An arginine in a loop near the start of the target chain lies amid the site considered here, with two acidic side chains of an antibody Fv paired against it. The target is single-strand DNA-binding protein (RPA1). Every structure and effect described is a computational prediction, and none has been checked by experiment.

Target sequence: MTTIDEAKNMRSGINVEGTVERKSEVRNVNTKAGSTVDVADAMLVDNGMEIKITLWAEDANNIQNGDKIKIENGYTNEFKGEVQLGKGKFGKLEKI

Starting Fv: VH: EVQLVQSGAEVKKPGESLKISCKGSGYTFARHDIGWVRQMPGKGLEWMGMIQLPVSNTYYSEKFKVQVTISADKSISTAYLQWSSLKASDTAMYYCARQLLRKREPRDYWGQGTLVTVSS VL: DIVMTQTPLSLSVTPGQPASISCRSSQSLDPYDFGNALHWYLQKPGQSPQLLIYEVSNRASGVPDRFSGSGSGTDFTLKISRVEAEDVGVYYCMQDLGVIRTFGQGTKVEIK

Backbone model:
């Protein structure tokens, strides 16, 4: 299990747990492939540490503030200087 | 200054074992990932696998996952690549490399390479 | 594993002329337009490889601005606006979308 601060420096293979806080409203956005997808942002919080997470598709709608989640084999990206965690193409996200 | 220094060249026979090393200095070794890359004579780069040192997880390319073992000793800032039984087809240059980080402007670091020659 | 395919495999360039190298992945490297998992490396003769471009389009430290990268999805391009003698070597694309990384075959760039 990776700590949130460790995850901020990693690119992939990230295994973290935490509580969802400050979830944004769900937005529907266009992809480069010409389709649309739901997205929401939130914070994943554990042991006084936090990282921005991006919730895509069904996760954007199913995950709510206060949920405890686990991300396995997660992936980070950087947008406007901020590291953002997601489950990525190969990971999974589940309530625990 | 960040450096990755690899063990010296090896001349081996088929069937022999080998463990080569990659020692990191100038940074916090246990906070980074170390990858291994093979380059056969006159050929391109092949990513073999890596060790994620914060948690000591290892990942291997499908081609290499039963061929080699990747490990590390954090107490001496050293990663290893090892074979239990070398083949002539293992003749190659082997590089270790520190994998890219997310939060910093990337500057990668590679070892100088270890030439392994396996011949009867 | 994701297969990376480079074209051309060899390129002979008159000094001062542009060069372009293509890299194609066997699957998309940017699901939801959120991926930047494509990088370029240069291996000069007799040297270890070195990072040239990271995350599609960002130049690594010390890389001249004549190098540029672009692309998305499965199709990526490295361009050299004016090839110089010091640019000779083998160029590789590499993907790190997950924990398994893969290199392209390499493109050898020579001066003619």
């Amino acid at each position: 299990m990776t700590t949130i601060d460790e995850a901020k420096n990693m690119r992939s293979g990230i295994n973290v747990e935490g509580t969802v806080e400050r979830k944004s409203e769900v937005r529907n956005v266009n992809t480069k492939a010409g389709s649309t997808v739901d997205v929401a942002d939130a914070m994943l919080v554990d042991n006084g540490m936090e990282i921005k997470i991006t919730l895509w598709a069904e996760d954007a709608n199913n995950i709510q503030n206060g949920d405890k989640i686990k991300i396995e084999n997660g992936y980070t990206n950087e947008f406007k200087g901020e590291v953002q965690l997601g489950k990525g193409k190969f990971g999974k996200l589940e309530k625990i | 200054e960040v450096q990755l220094v690899q063990s010296g060249a090896e001349v081996k026979k088929p069937g022999e074992s080998l463990k080569i090393s990659c020692k990191g200095s100038g940074y916090t070794f246990a906070r980074h990932d170390i990858g291994w890359v093979r380059q056969m004579p006159g050929k391109g780069l092949e990513w073999m696998g890596m060790i994620q040192l914060p948690v000591s997880n290892t990942y291997y390319s499908e081609k290499f996952k039963v061929q080699v073992t990747i490990s590390a000793d954090k107490s001496i800032s050293t990663a290893y690549l090892q074979w239990s039984s070398l083949k002539a087809s293992d003749t190659a240059m082997y590089y270790c490399a520190r994998q890219l980080l997310r939060k910093r402007e990337p500057r990668d670091y590679w070892g100088q390479g270890t030439l392994v020659t396996v011949s009867s | 594993d994701i297969v990376m395919t480079q074209t051309p495999l060899s390129l002979s360039v008159t000094p001062g002329q542009p060069a372009s190298i293509s890299c194609r992945s066997s699957q998309s490297l940017d699901p939801y337009d959120f991926g930047n998992a494509l990088h370029w490396y240069l291996q000069k003769p007799g040297q270890s490889p070195q990072l040239l471009i990271y995350e599609v389009s960002n130049r690594a430290s010390g890389v001249p601005d004549r190098f540029s990268g672009s692309g998305s999805g499965t199709d990526f391009t490295l361009k050299i606006s004016r090839v110089e003698a010091e640019d000779v070597g083998v160029y590789y694309c590499m993907q790190d979308l997950g924990v398994i990384r893969t290199f392209g075959q390499g493109t050898k760039v020579e001066i003619k």

Numbering is sequential along each chain. Binder residues are marked heavy-chain or light-chain, and all others belong to the target. Initially, that arginine, Arg11, forms salt bridges with light-chain Glu55 and Asp96. Heavy-chain Arg102 lies against Arg11, Thr76, Asn77 and Val83, while the light-chain loops reach Ser12, Lys32, Trp56, Lys89 and Phe90. Each round is compared with the best design so far, called the baseline.

The first round combines light-chain D33E and G98Y, and predicted binding is much weaker. Beforehand, light-chain Asp33 in CDR-L1 rests on Lys32, and the backbone of light-chain Gly98 in CDR-L3 hydrogen-bonds to Ser12. The variant cannot be placed reliably on the target. A bulky ring may disturb the glycine's backbone contact, but neither mutation is tested alone.

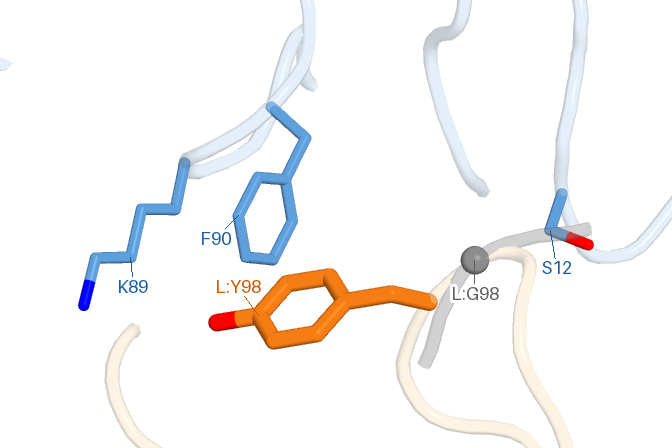
Light-chain G98Y near Ser12, Lys89 and Phe90, with the old residue gray, the new one orange and the target blue. Only one of the repeated predictions is pictured each time, with dashes for its possible hydrogen bonds; the text goes by what most predictions agree on, which may be fewer bonds.

With heavy-chain Y59K and R102K in round two, the modelled interface deteriorates. The CDR-H3 arginine hydrogen-bonds to Asn9 and Thr76 besides packing broadly, whereas lysine offers only a bond to the Lys8 backbone. Positive charge alone apparently cannot replace the flat, branched guanidinium group. In CDR-H2, heavy-chain position 59 also loses a faint touch on Gly13.

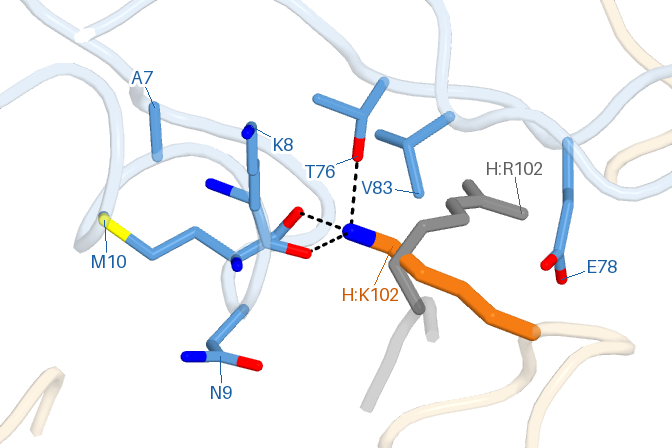
Heavy-chain R102K among Lys8, Asn9, Thr76 and Val83.

Round three, light-chain F34Q and L97A, is computed to be favorable and becomes the baseline. In CDR-L1, glutamine keeps the phenylalanine's contact with Trp56 and exchanges Asn77 and Gln84 for Phe79. In CDR-L3, alanine gives up the leucine's packing on Lys89 and Phe90, but light-chain Gln27 and Ile2 take it over, and the light-chain Asp96 backbone bonds to Tyr75. Less hydrophobic bulk may let neighboring residues settle closer.

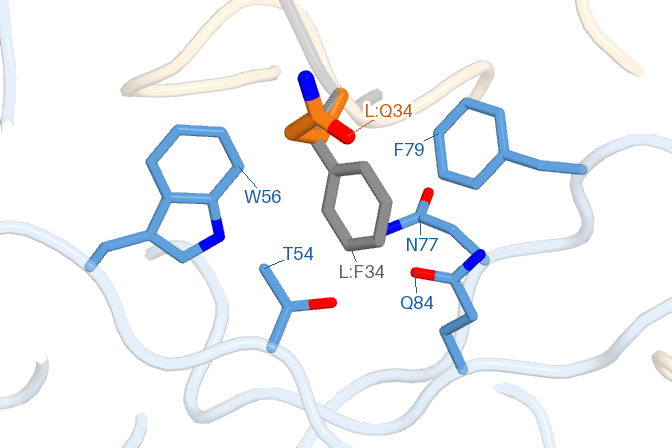
Light-chain F34Q beside Trp56, Asn77, Phe79 and Gln84.

Round four brings heavy-chain R31Y with light-chain Q27I, D96L and G98D, and the modelled interface deteriorates sharply. The light-chain mutations remove, respectively, a hydrogen bond to Lys89, the Arg11 salt bridge together with the Tyr75 bond, and the bond to Ser12. New packing appears, including the tyrosine on Asn9 and the isoleucine and new aspartate on Phe90, but it seems a poor exchange for those polar links.

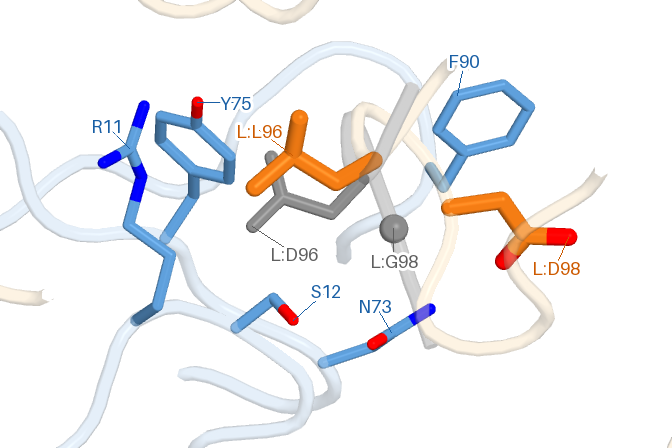
Light-chain D96L and G98D with Arg11, Ser12, Tyr75 and Phe90.

Heavy-chain R31K with light-chain Q34F, D96S and A97L makes predicted binding far weaker in round five. The heavy-chain position grazes Asn9 either way. Serine abandons the aspartate's links to Arg11 and Tyr75. The restored phenylalanine and leucine meet Trp56 and Phe90, while light-chain Ile2 and Gln27 lose their packing. Lost charge pairing and renewed bulk may both contribute, despite a new salt bridge from light-chain Asp30 to Lys32.

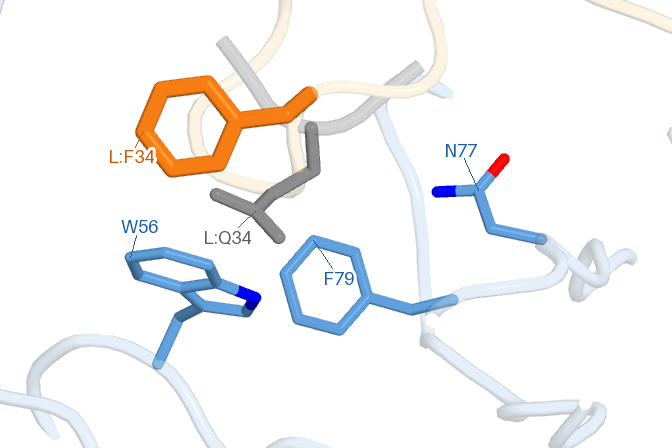
Light-chain Q34F next to Trp56, Asn77 and Phe79.

In round six, heavy-chain L100M with light-chain Y32F, N36D and D96S is computed to be unfavorable. Phenylalanine covers Val37 and Trp56 as the tyrosine does, and methionine loses only a marginal contact with Arg11. The new light-chain Asp36 pairs with Lys32, but serine again forfeits the Arg11 salt bridge and the Tyr75 bond, which is the likeliest cost.

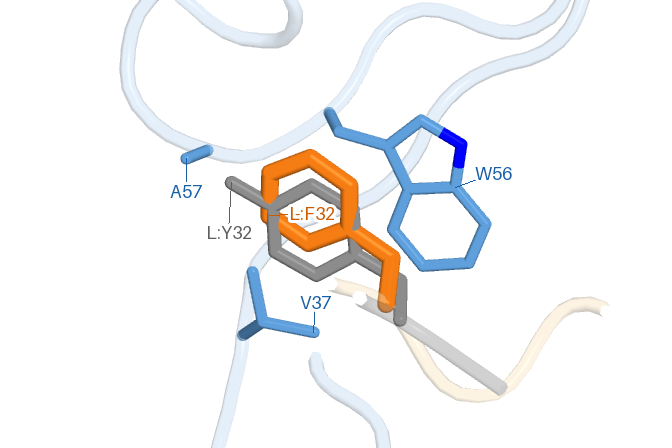
Light-chain Y32F against Val37, Trp56 and Ala57.

Round seven introduces heavy-chain L100P and R102H with light-chain G35A and G98L; predicted binding is much weaker. Histidine retains much of the arginine's packing and hydrogen-bonds to Arg11 and Thr76. The new leucine reaches Phe90 but lacks the glycine's bond to Ser12, and the Tyr75 bond also disappears. Proline and alanine scarcely engage the target, though they may alter the shapes of their loops.

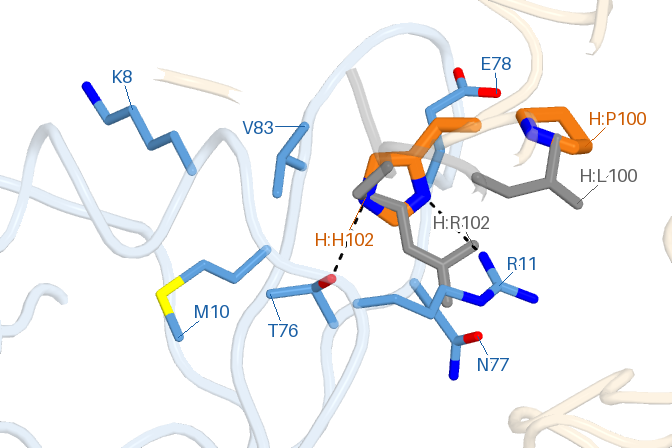
Heavy-chain R102H and L100P near Arg11, Thr76, Asn77, Glu78 and Val83.

Under heavy-chain Y59L and R102T, the eighth round, the modelled interface deteriorates greatly. Threonine only brushes Glu78 and seems too short to reproduce the arginine's bonds to Thr76 or its packing on Asn77 and Val83. Leucine gives up just a glancing contact with Gly13, so suspicion falls mainly on the CDR-H3 mutation.

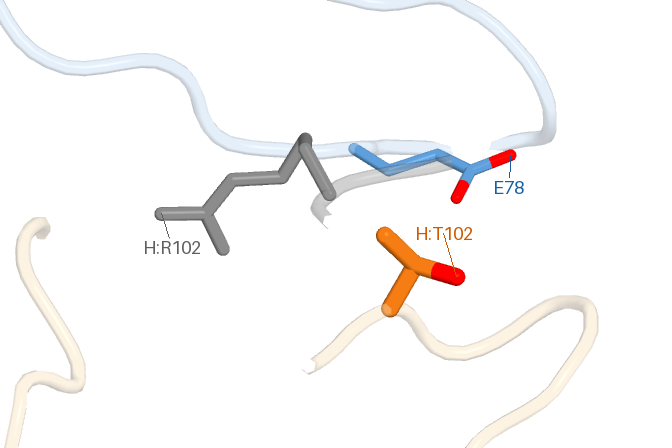
Heavy-chain R102T near Glu78, with the old binder laid onto the new pose.

Light-chain A97L and V99T give weaker predicted binding in round nine. Threonine sits on Ser12 much as valine does. Leucine regains Lys89 and Phe90, while light-chain Gln27 stops packing against Lys89. The two side chains may compete for that surface, although a cost from the threonine's added polarity cannot be excluded.

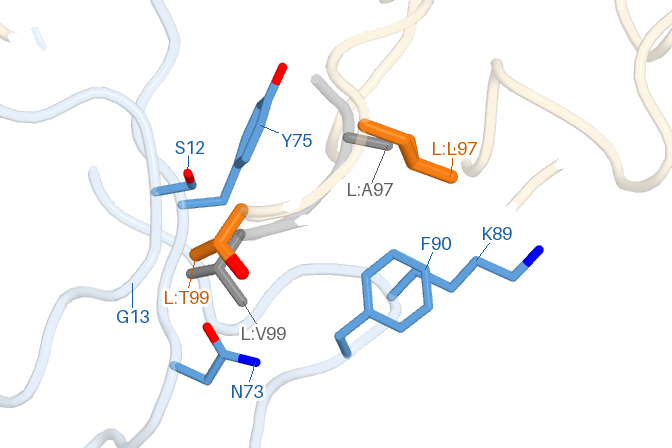
Light-chain A97L and V99T alongside Ser12, Tyr75, Lys89 and Phe90.

Round ten, light-chain Y32M and V99L, is computed to be strongly unfavorable. In the baseline, the tyrosine lies on Val37 and Trp56 and the valine on Ser12. The variant has no dependable binding geometry, so new contacts cannot explain the result. Loss of an aromatic face beside the tryptophan is one plausible cause, and crowding at Ser12 is another.

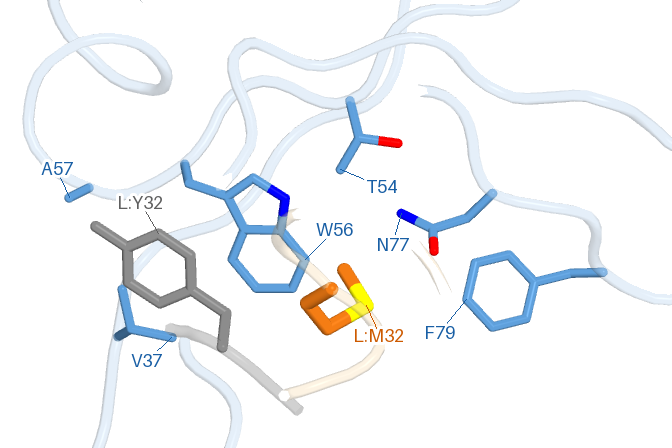
Light-chain Y32M near Val37 and Trp56, with the variant laid onto the earlier design's pose.

With heavy-chain R102Y and light-chain E55D in round eleven, the modelled interface improves, and both mutations enter the baseline. Tyrosine releases Thr76 but keeps Val83 and hydrogen-bonds to Asn9 and the Lys8 backbone. The shorter acid in CDR-L2 preserves its salt bridge to Arg11. The tyrosine may help by combining reach and hydrogen bonding without placing a positive charge beside Arg11, though its share is not isolated.

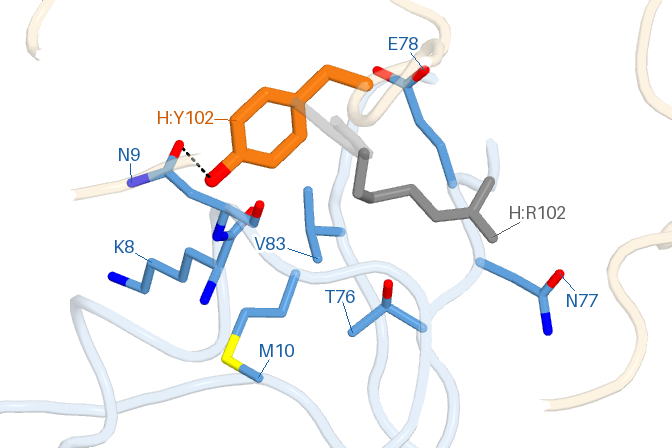
Heavy-chain R102Y amid Lys8, Asn9, Thr76 and Val83.

Round twelve pairs heavy-chain Y102K with light-chain P31T, and predicted binding is far weaker. Lysine keeps none of the tyrosine's contacts and merely skims Glu78. Threonine meets Lys89 as proline does, yet its CDR-L1 neighbors lose contacts with Lys89, Lys32 and Trp56, suggesting that the rigid proline helps organize this loop.

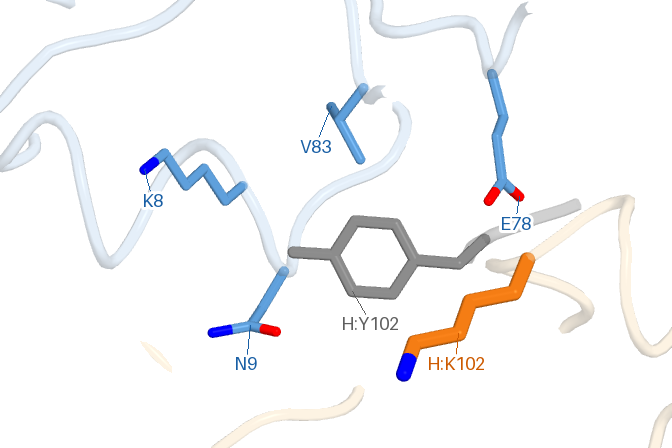
Heavy-chain Y102K with Lys8, Asn9, Glu78 and Val83.

In round thirteen, heavy-chain P54I, L100R and Y102R with light-chain D55E make predicted binding stronger, giving a new baseline. Where the CDR-H2 proline only grazes Glu6, isoleucine packs against Glu6, Asn9 and Met10. Restored heavy-chain Arg102 bonds to Thr76 and the backbones of Lys8 and Met10, while the restored glutamate now hardly contacts Arg11.

These two reversions undo round eleven, so the gain over the round-three design belongs jointly to P54I and L100R. The isoleucine's added packing is the readier explanation, since heavy-chain Arg100 brings a like charge near Arg11 where leucine has no lasting contact.

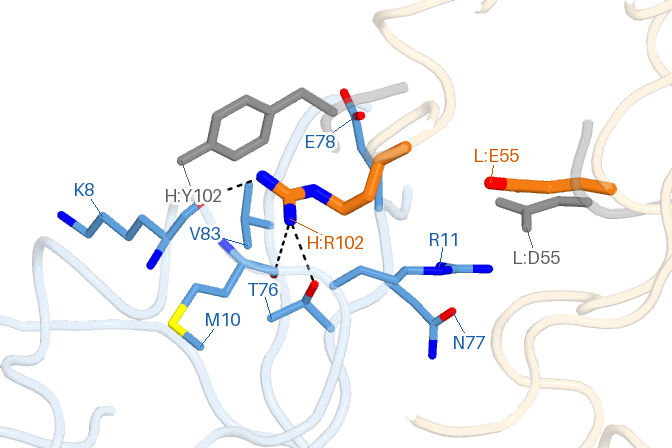
Heavy-chain Y102R and light-chain D55E around Lys8, Met10, Arg11 and Thr76.

Heavy-chain I54P with light-chain Q34F, G35P and A97L, in round fourteen, is computed to be highly unfavorable. The heavy-chain proline loses Glu6. Phenylalanine spreads from Asn77 onto Tyr75, Gly86 and Gly88, and leucine meets Phe90, but light-chain Ile2 lets go of Lys89 and Phe90. Added bulk may again shift the light chain, and proline in place of glycine may strain CDR-L1.

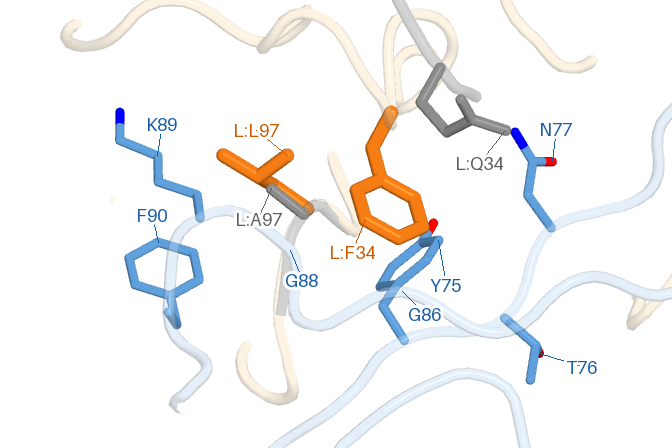
Light-chain Q34F and A97L by Tyr75, Asn77, Lys89 and Phe90.

Round fifteen applies heavy-chain R102K and light-chain N36T, and the modelled interface deteriorates. Threonine turns a marginal contact with Lys32 into a hydrogen bond. Lysine, however, loses the arginine's bonds to Lys8, Met10 and Thr76 along with its packing, and heavy-chain Leu101 comes away from Arg11. These losses probably outweigh the gain.

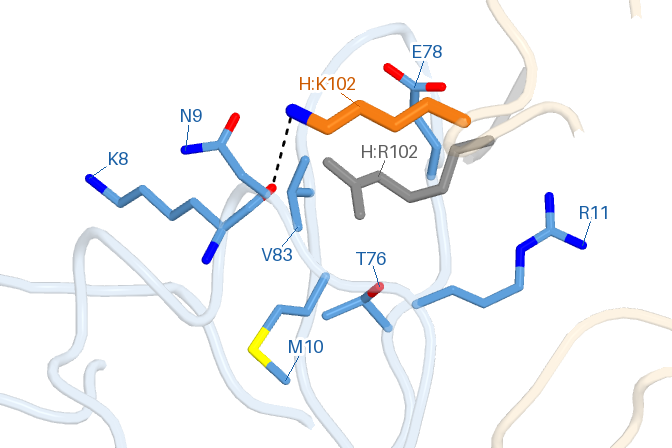
Heavy-chain R102K near Lys8, Met10, Arg11, Thr76 and Glu78.

The best design is that of round thirteen, with predicted binding far stronger than at the start. It carries heavy-chain P54I and L100R and light-chain F34Q and L97A.

Final Fv: VH: EVQLVQSGAEVKKPGESLKISCKGSGYTFARHDIGWVRQMPGKGLEWMGMIQLIVSNTYYSEKFKVQVTISADKSISTAYLQWSSLKASDTAMYYCARQRLRKREPRDYWGQGTLVTVSS VL: DIVMTQTPLSLSVTPGQPASISCRSSQSLDPYDQGNALHWYLQKPGQSPQLLIYEVSNRASGVPDRFSGSGSGTDFTLKISRVEAEDVGVYYCMQDAGVIRTFGQGTKVEIK

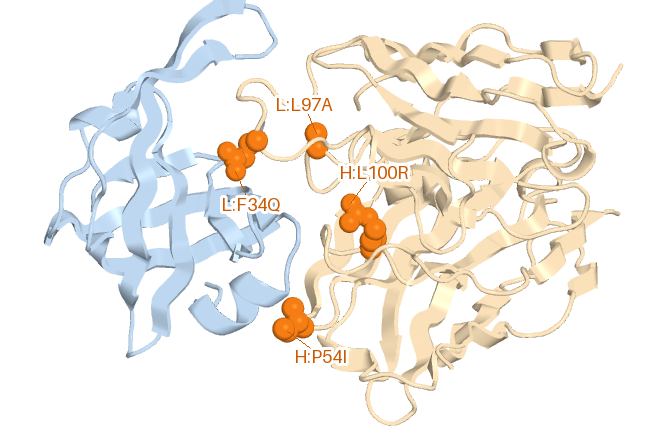
The final complex, with the target pale blue, the binder pale orange and side chains that differ from the start as orange spheres.

For this target, the predictions favor an aspartate at light-chain 96 to engage Arg11 and Tyr75, and a long, flat hydrogen-bonding side chain, arginine or tyrosine, at heavy-chain 102 to reach from Lys8 to Val83. They favor isoleucine at heavy-chain 54 over Glu6, Asn9 and Met10, accompanied by heavy-chain Arg100; in that design heavy-chain Arg104 also pairs with Glu78. In the light chain, the preferred pattern is an aromatic ring at 32 against Val37 and Trp56, glutamine at 27 for Lys89, glycine at 98 and valine at 99 for Ser12, and the less bulky glutamine at 34 and alanine at 97.

The models argue against neutral residues at light-chain 96, against lysine, threonine or histidine at heavy-chain 102, against replacing light-chain Pro31, Gly35 or Gly98, and against restoring large hydrophobic groups at light-chain 34 and 97. Because every round combines mutations, each of these preferences is an inference from changes made together.